Interviewer: The target is a PqqD family protein from Staphylococcus: MTLKKNLFVKYRTLNESGFLIKNNQAYQIDEVGILIWENIDGINNEEDIINIVSAKFNKEKKDIESDVKEFIKELYKNKLIE

The starting nanobody, numbered sequentially, is: EVQLVESGGGLVQPGGSLRLSCAASGVNFRSYAAGWFRQAPGKGREFVATHGGGYLRDRTNYADSVKGRFTISRDNAGNSVYLQMNSLRAEDTAVYYCLFQRGYGVRPLDAPDYWGQGTQVTVSS

Backbone model:
Amino acid sequence: MTLKKNLFVKYRTLNESGFLIKNNQAYQIDEVGILIWENIDGINNEEDIINIVSAKFNKEKKDIESDVKEFIKELYKNKLIE
Amino acid sequence: EVQLVESGGGLVQPGGSLRLSCAASGVNFRSYAAGWFRQAPGKGREFVATHGGGYLRDRTNYADSVKGRFTISRDNAGNSVYLQMNSLRAEDTAVYYCLFQRGYGVRPLDAPDYWGQGTQVTVSS
């Protein structure tokens, strides 16, 4: 199942931090979160995102898989993705 | 409620070692960056070490004054973070505080940081 951003979320970066704004609530994400967010495009699925993070940060998939899944789950919980 | 309980402080001779522990409850530990700060008498709180939570579990940073002597680690299963302090010096004398900050998840900008109550480390001959 591919991942798709909520159309009403505003996204901005400052230095090495990302900011997601929905309604009047703002959320901060770090450089890993930025990579995940920028690769949620309606085409990539969760496994694709895991592979992208693994390659970018030179980490084994088994070492980062659960963390990427948790981040995606948090995006759903906060209705930042659909 | 979130609670942080530090332990492992005490009196030790110069050159000695101590291991500090910080146990967290009431929080999803995997989503937090954890760190240690210290405060010597008459000074502000000084950064010591951080261990990234969540997305890059082994990312660590240290203050220059402790590099090579202190090691931060964490045990996600036990909801704990540790600071191994070796080659202790008199200038390491301080109250050591653990800090949990949601740095690697989707964090509301106004979410609070969580601090422990502190544990005293005294390095004296």

Designer: All structures and outcomes here come from computational predictions of the interface, not from measurements.

Interviewer: Would a binder with Y55→D and V106→Y be preferred over the starting design, our reference?

Designer: No, the reference is predicted to bind better. Its Y55, in CDR2, rests on target V32, D67 and F71, while V106, in CDR3, sits against Y27, F71, E74 and L75. The mutant cannot be placed reliably. Added charge at 55 or bulk at 106 could each disturb that packing.

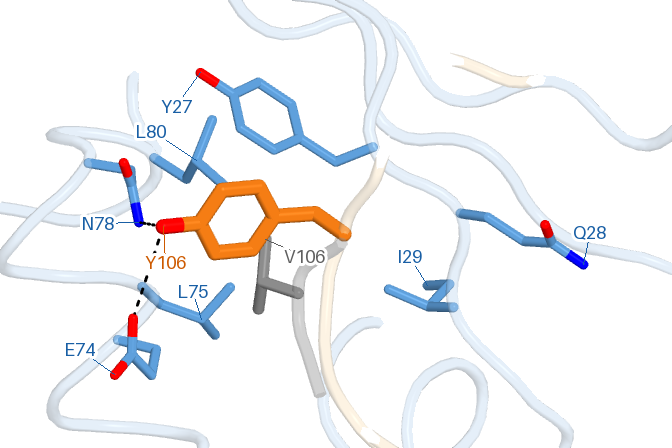
V106→Y near target Y27, E74 and L75, with the old side chain gray, the new one orange and target residues blue. In every panel, a dashed line is a polar contact in that particular model; the text counts only contacts that most of the models share.

Interviewer: What would you expect from D58→Y and G105→E?

Designer: Expect weaker binding, with no dependable pose. The mutations remove D58's salt bridge to target K59 and put an acid where G105 grazes target F71 and E74. Charge repulsion may contribute.

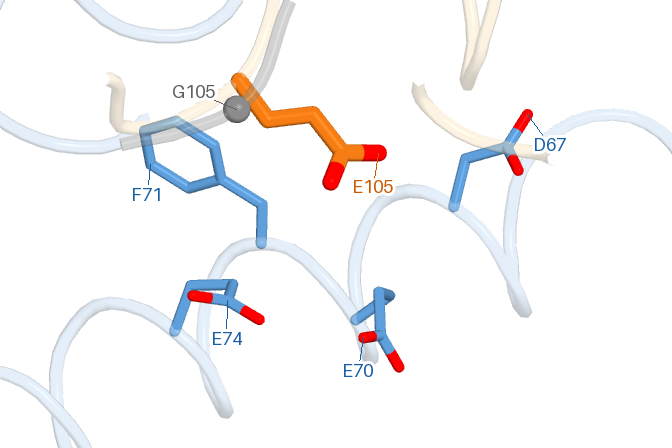
G105→E with target D67, E70, F71 and E74.

Interviewer: Do R57→Y and R107→I increase binding, decrease it or leave it unchanged?

Designer: Predicted binding is about unchanged. R57 has a salt bridge to target D67 and a hydrogen bond to D63's backbone, while Y57 finds no lasting partner. I107 only brushes target Q28, where R107 pairs backbone to backbone. The contacts don't explain why these losses cost so little.

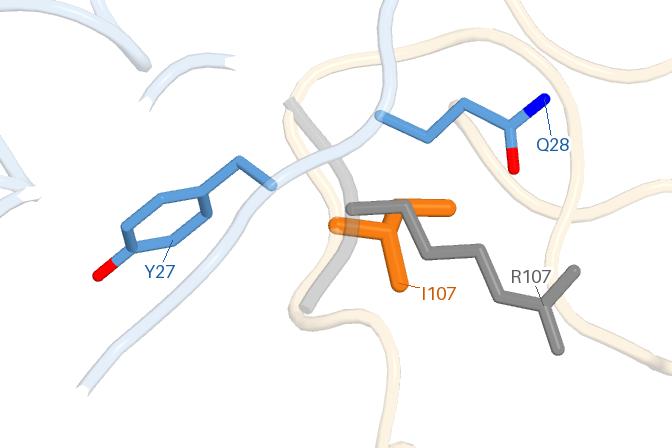
R107→I with target Y27 and Q28.

Interviewer: Would L56→Q with R107→K be preferred?

Designer: No, neither design is predicted to bind better. Q56 gives up leucine's packing on target V32 and just skims D30. K107 keeps the bond to target Q28, which uses the backbone and so need not depend on arginine.

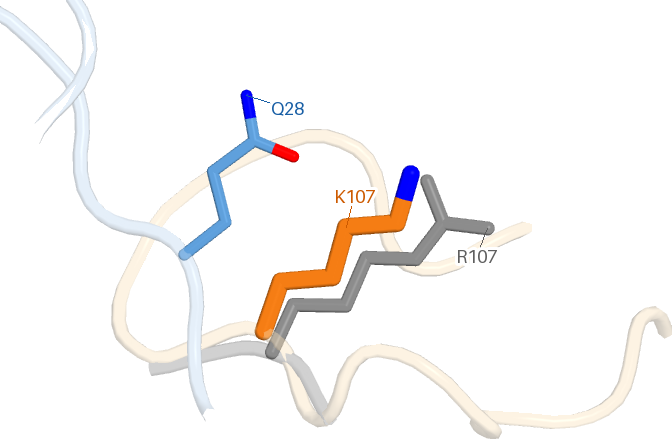
R107→K beside target Q28.

Interviewer: What should we expect from R57→L and G103→D?

Designer: Expect roughly unchanged binding. L57 trades arginine's polar bonds for packing on target V32, and position 103 still hardly reaches target D30. Binder Y104 replaces Y55 against V32, and D58's salt bridge goes. Gains and losses may cancel.

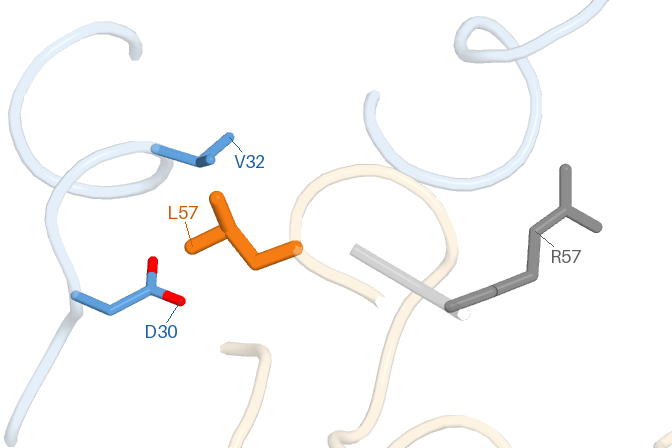
R57→L near target D30 and V32, with the old binder overlaid on the new pose.

Interviewer: How would you classify the effect of R30→S and Y104→K?

Designer: Decreased binding, in the prediction. The reference's R30, in CDR1, forms a salt bridge with target D67, and Y104 lies against target D30. The mutant has no trustworthy pose, so losing either the charge or the ring could be responsible.

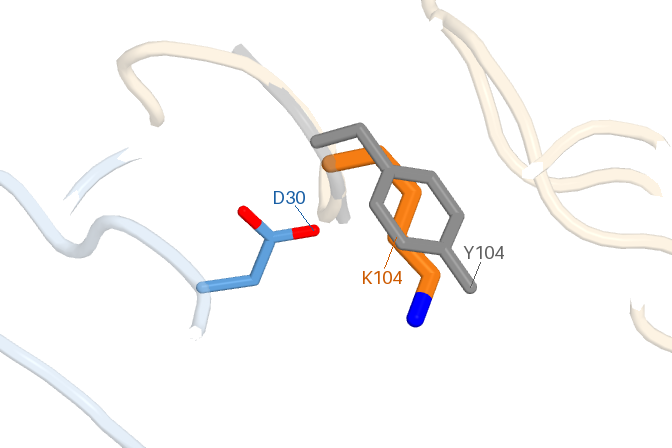
Y104→K beside target D30.

Interviewer: Would G105→P and R107→W beat the reference?

Designer: No, the model favors the reference and leaves the mutant's placement uncertain. Binder G105 lightly touches the target, and R107 pairs with its strand at Q28. Proline may restrict the backbone shape this needs, or tryptophan may be too bulky.

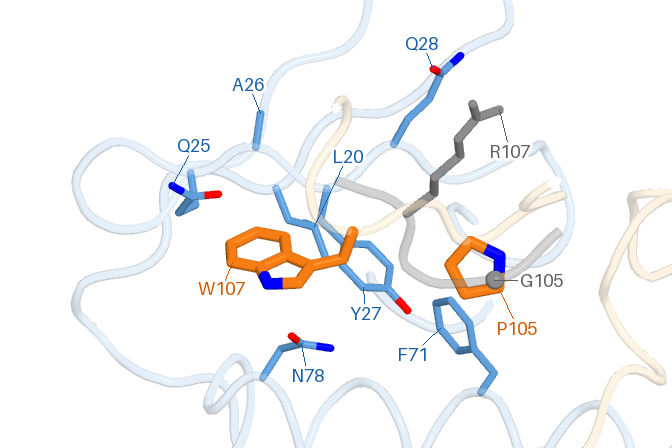
G105→P and R107→W near target Y27, Q28 and F71.

Interviewer: What do you expect with Y55→F and D58→E?

Designer: Expect stronger binding, probably. F55 keeps target V32 and D67, leaves F71, and reaches V53, F57, K59 and I64. Shedding the hydroxyl plausibly suits this largely nonpolar patch, although E58, which preserves the K59 salt bridge, could contribute. Binder Y104 gains V32, and R57 loses its salt bridge. This mutant becomes the reference.

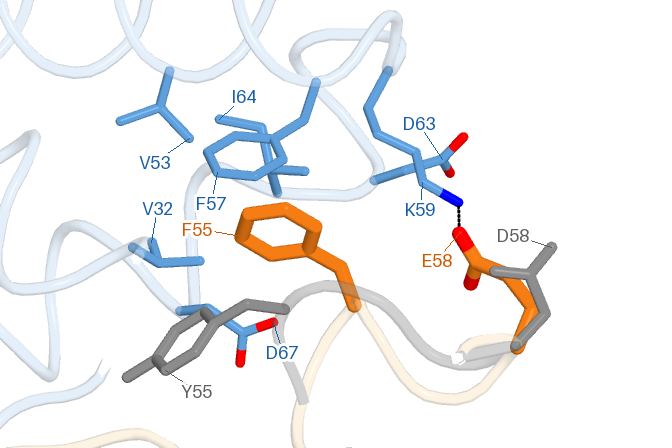
Y55→F and D58→E near target V32, F57, K59 and I64, with the old binder overlaid on the new pose.

Interviewer: How do you classify G54→F with Y104→R?

Designer: Predicted binding decreases. In this reference, Y104 covers target V32, D67 and F71 and hydrogen-bonds to D67's backbone. R104 merely grazes target D30, suggesting that a charged chain replaces the ring poorly. F54, like glycine, scarcely meets target D67.

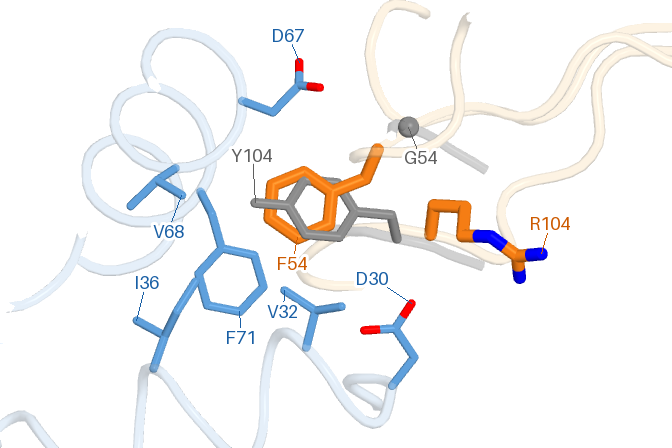
G54→F and Y104→R near target D30, V32, D67 and F71.

Interviewer: Would R30→K and L56→H be preferred?

Designer: Yes, this mutant is predicted to bind far better and becomes the reference. H56 exchanges leucine's packing on target E31 and V32 for a hydrogen bond to D30. K30 loses the salt bridge to target D67, which binder R57 regains. Histidine may suit this acidic spot, but neither mutation is tested alone.

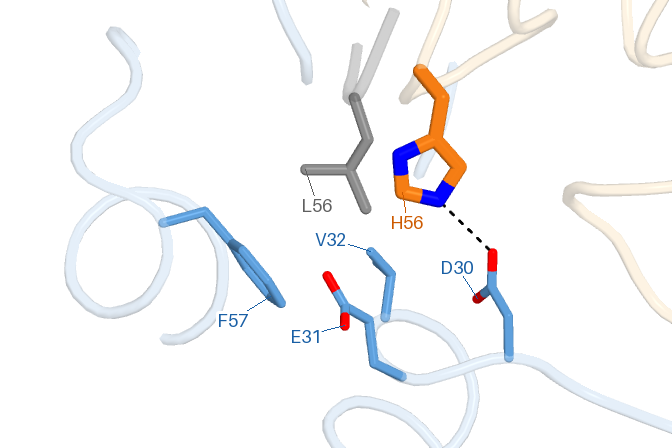
L56→H with target D30, E31, V32 and F57.

Interviewer: What would you expect from H56→G and V106→L?

Designer: Expect much weaker binding. G56 loses the bond to target D30. L106 reaches target N78 and L80 but gives up F71 and a backbone hydrogen bond to E74. Binder R57 and R59 lose their salt bridges to D67 and E31, and F55 leaves target F57. New contacts, including binder K30 with D67, apparently cannot compensate.

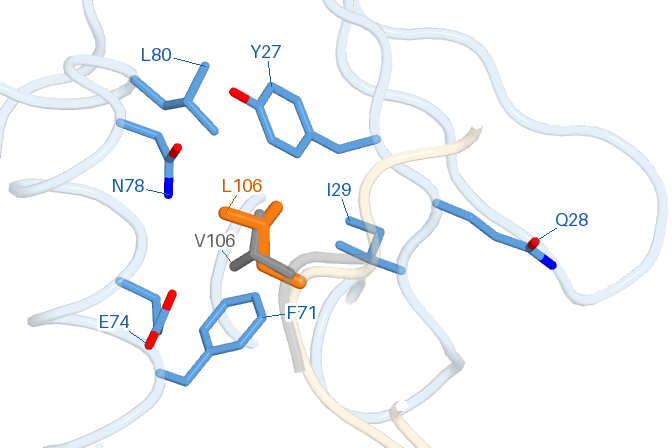
V106→L with target Y27, F71, E74, N78 and L80.

Interviewer: How would you classify F55→Y with H56→G?

Designer: A large predicted decrease. The pose shifts, and Y55 keeps target V32 and D67 but leaves V53, F57, K59 and I64. G56 bonds to target D63's backbone instead of D30. The same arginine salt bridges break, and K30 again picks up D67. Both G56 mutants fare poorly, which hints that histidine helps position CDR2.

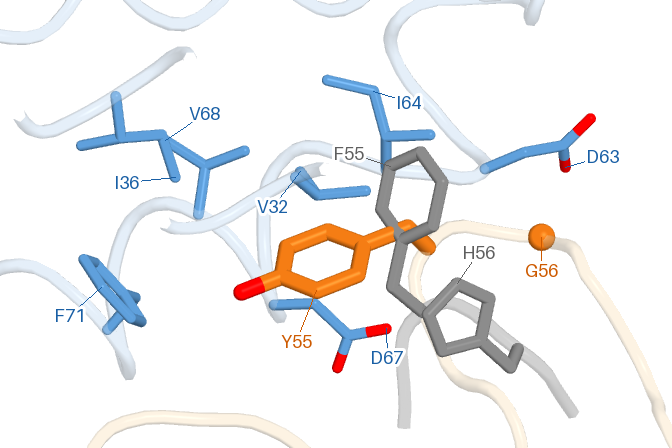
F55→Y and H56→G near target V32, D63, I64 and D67.

Interviewer: Would G54→R and P108→I be preferred?

Designer: No, the reference is predicted to bind far better, and the mutant has no convincing pose. Binder G54 just brushes target D67, while P108 lies on Y27. Arginine may crowd CDR2, or losing proline may loosen CDR3.

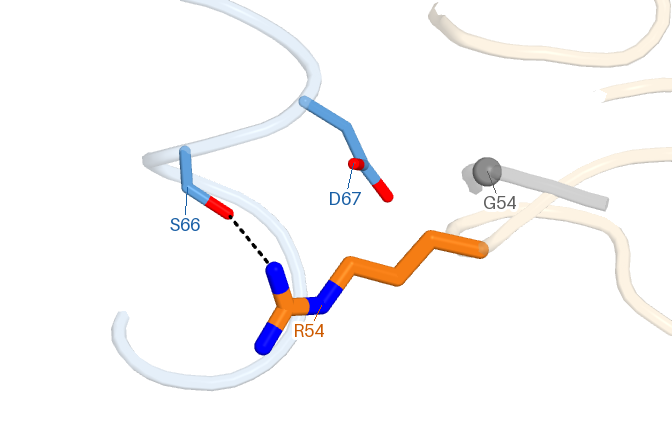
G54→R with target S66 and D67.

Interviewer: What do you expect from G54→H and Y104→L?

Designer: Much weaker binding is likely. L104 retains packing on target V32, D67 and F71 and gains a backbone hydrogen bond to D30, but loses tyrosine's bond to D67. H54 makes only glancing contacts, and R57's salt bridge disappears. Every replacement of G54 accompanies a predicted loss, so glycine may matter, though it never changes alone.

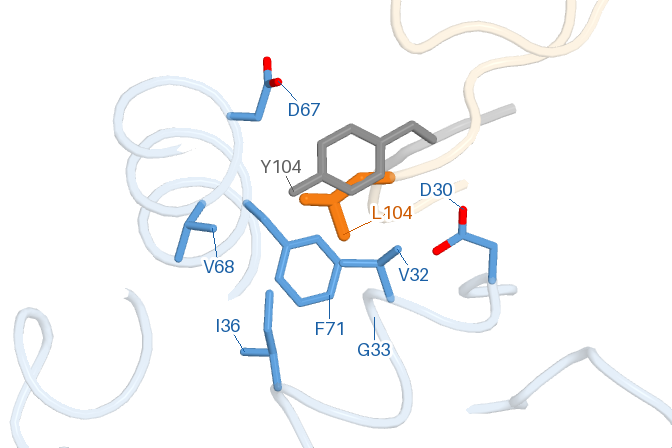
Y104→L with target D30, V32, D67 and F71.

Interviewer: How do you classify R102→K with R107→M?

Designer: Sharply decreased in the model, with no reliable placement. Binder R102 forms a salt bridge with target E74, and R107 both pairs with and leans on Q28. Position 107 tolerates substitutions in earlier designs, so the shorter lysine at 102 is a suspect, but the effects aren't separated.

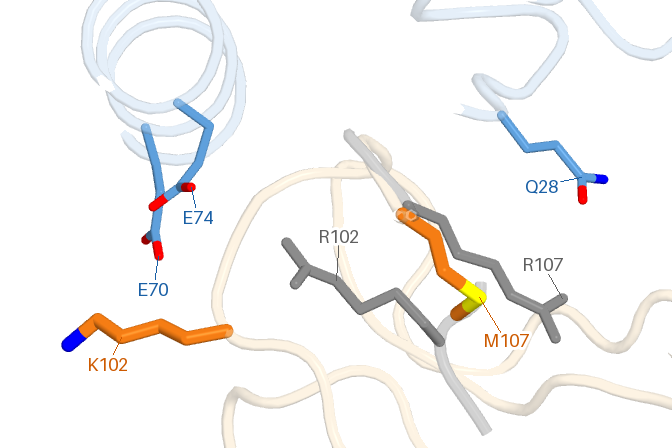
R102→K and R107→M with target Q28, E70 and E74.

Interviewer: Would S31→N and Y104→W be preferred?

Designer: Yes, the mutant is predicted to bind better and becomes the reference. W104 keeps tyrosine's packing and its bond to target D67's backbone, and also covers D30. Where S31 has no stable partner, N31 hydrogen-bonds to target E70, and binder K30 gains a salt bridge there. The broader ring and the CDR1 contacts may both help.

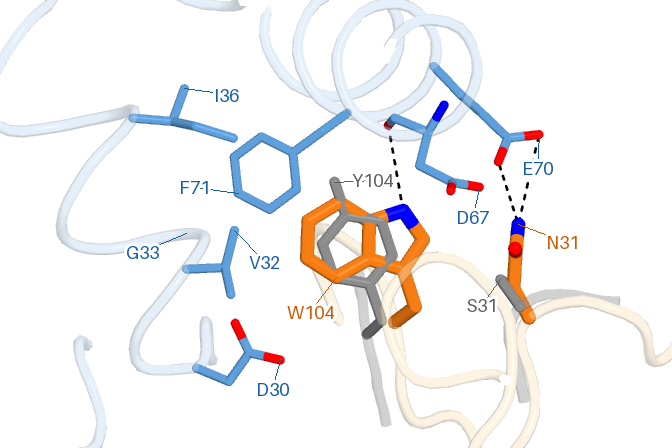
S31→N and Y104→W near target D30, V32, D67, E70 and F71.

Interviewer: Which design is best overall?

Designer: That one, carrying R30→K, S31→N, Y55→F, L56→H, D58→E and Y104→W. It has a confidently modelled interface and is predicted to bind far better than the start: EVQLVESGGGLVQPGGSLRLSCAASGVNFKNYAAGWFRQAPGKGREFVATHGGGFHRERTNYADSVKGRFTISRDNAGNSVYLQMNSLRAEDTAVYYCLFQRGWGVRPLDAPDYWGQGTQVTVSS

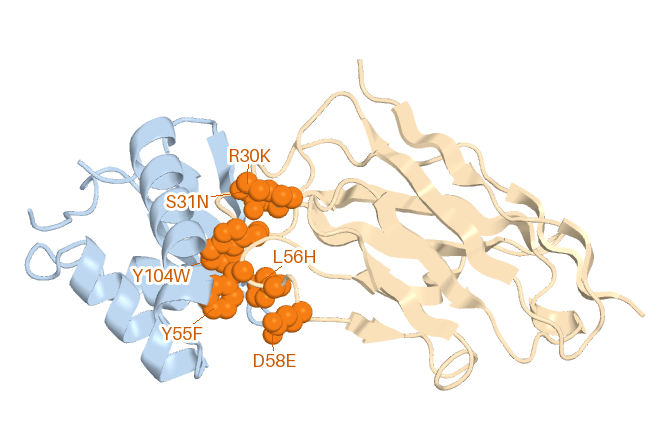
The final complex, with the target pale blue, the binder pale orange and side chains that differ from the start as orange spheres.

Interviewer: What does this target want from a binder?

Designer: The predictions favor aromatic packing surrounded by polar contacts. Binder F55 covers target V32, V53, F57 and I64, while a large ring at 104 spans V32, D67 and F71. A compact V106 sits against target Y27, F71 and L75, P108 rests on Y27, and L109 on F19. The backbones of binder 107 and 109 pair with the target strand at Q28 and A26.

The target's acids suit positive charges and hydrogen-bond donors: binder H56 for D30, R59 for E31, K30 and N31 for E70, and R102 for E74. R57 serves D67, though it is replaceable in the starting design.

Because mutations come in pairs, the cautions are tentative. The predictions disfavor replacing glycine at binder 54 or 105, putting glycine at 56, losing the ring at 104, enlarging 106, or changing R102 or P108.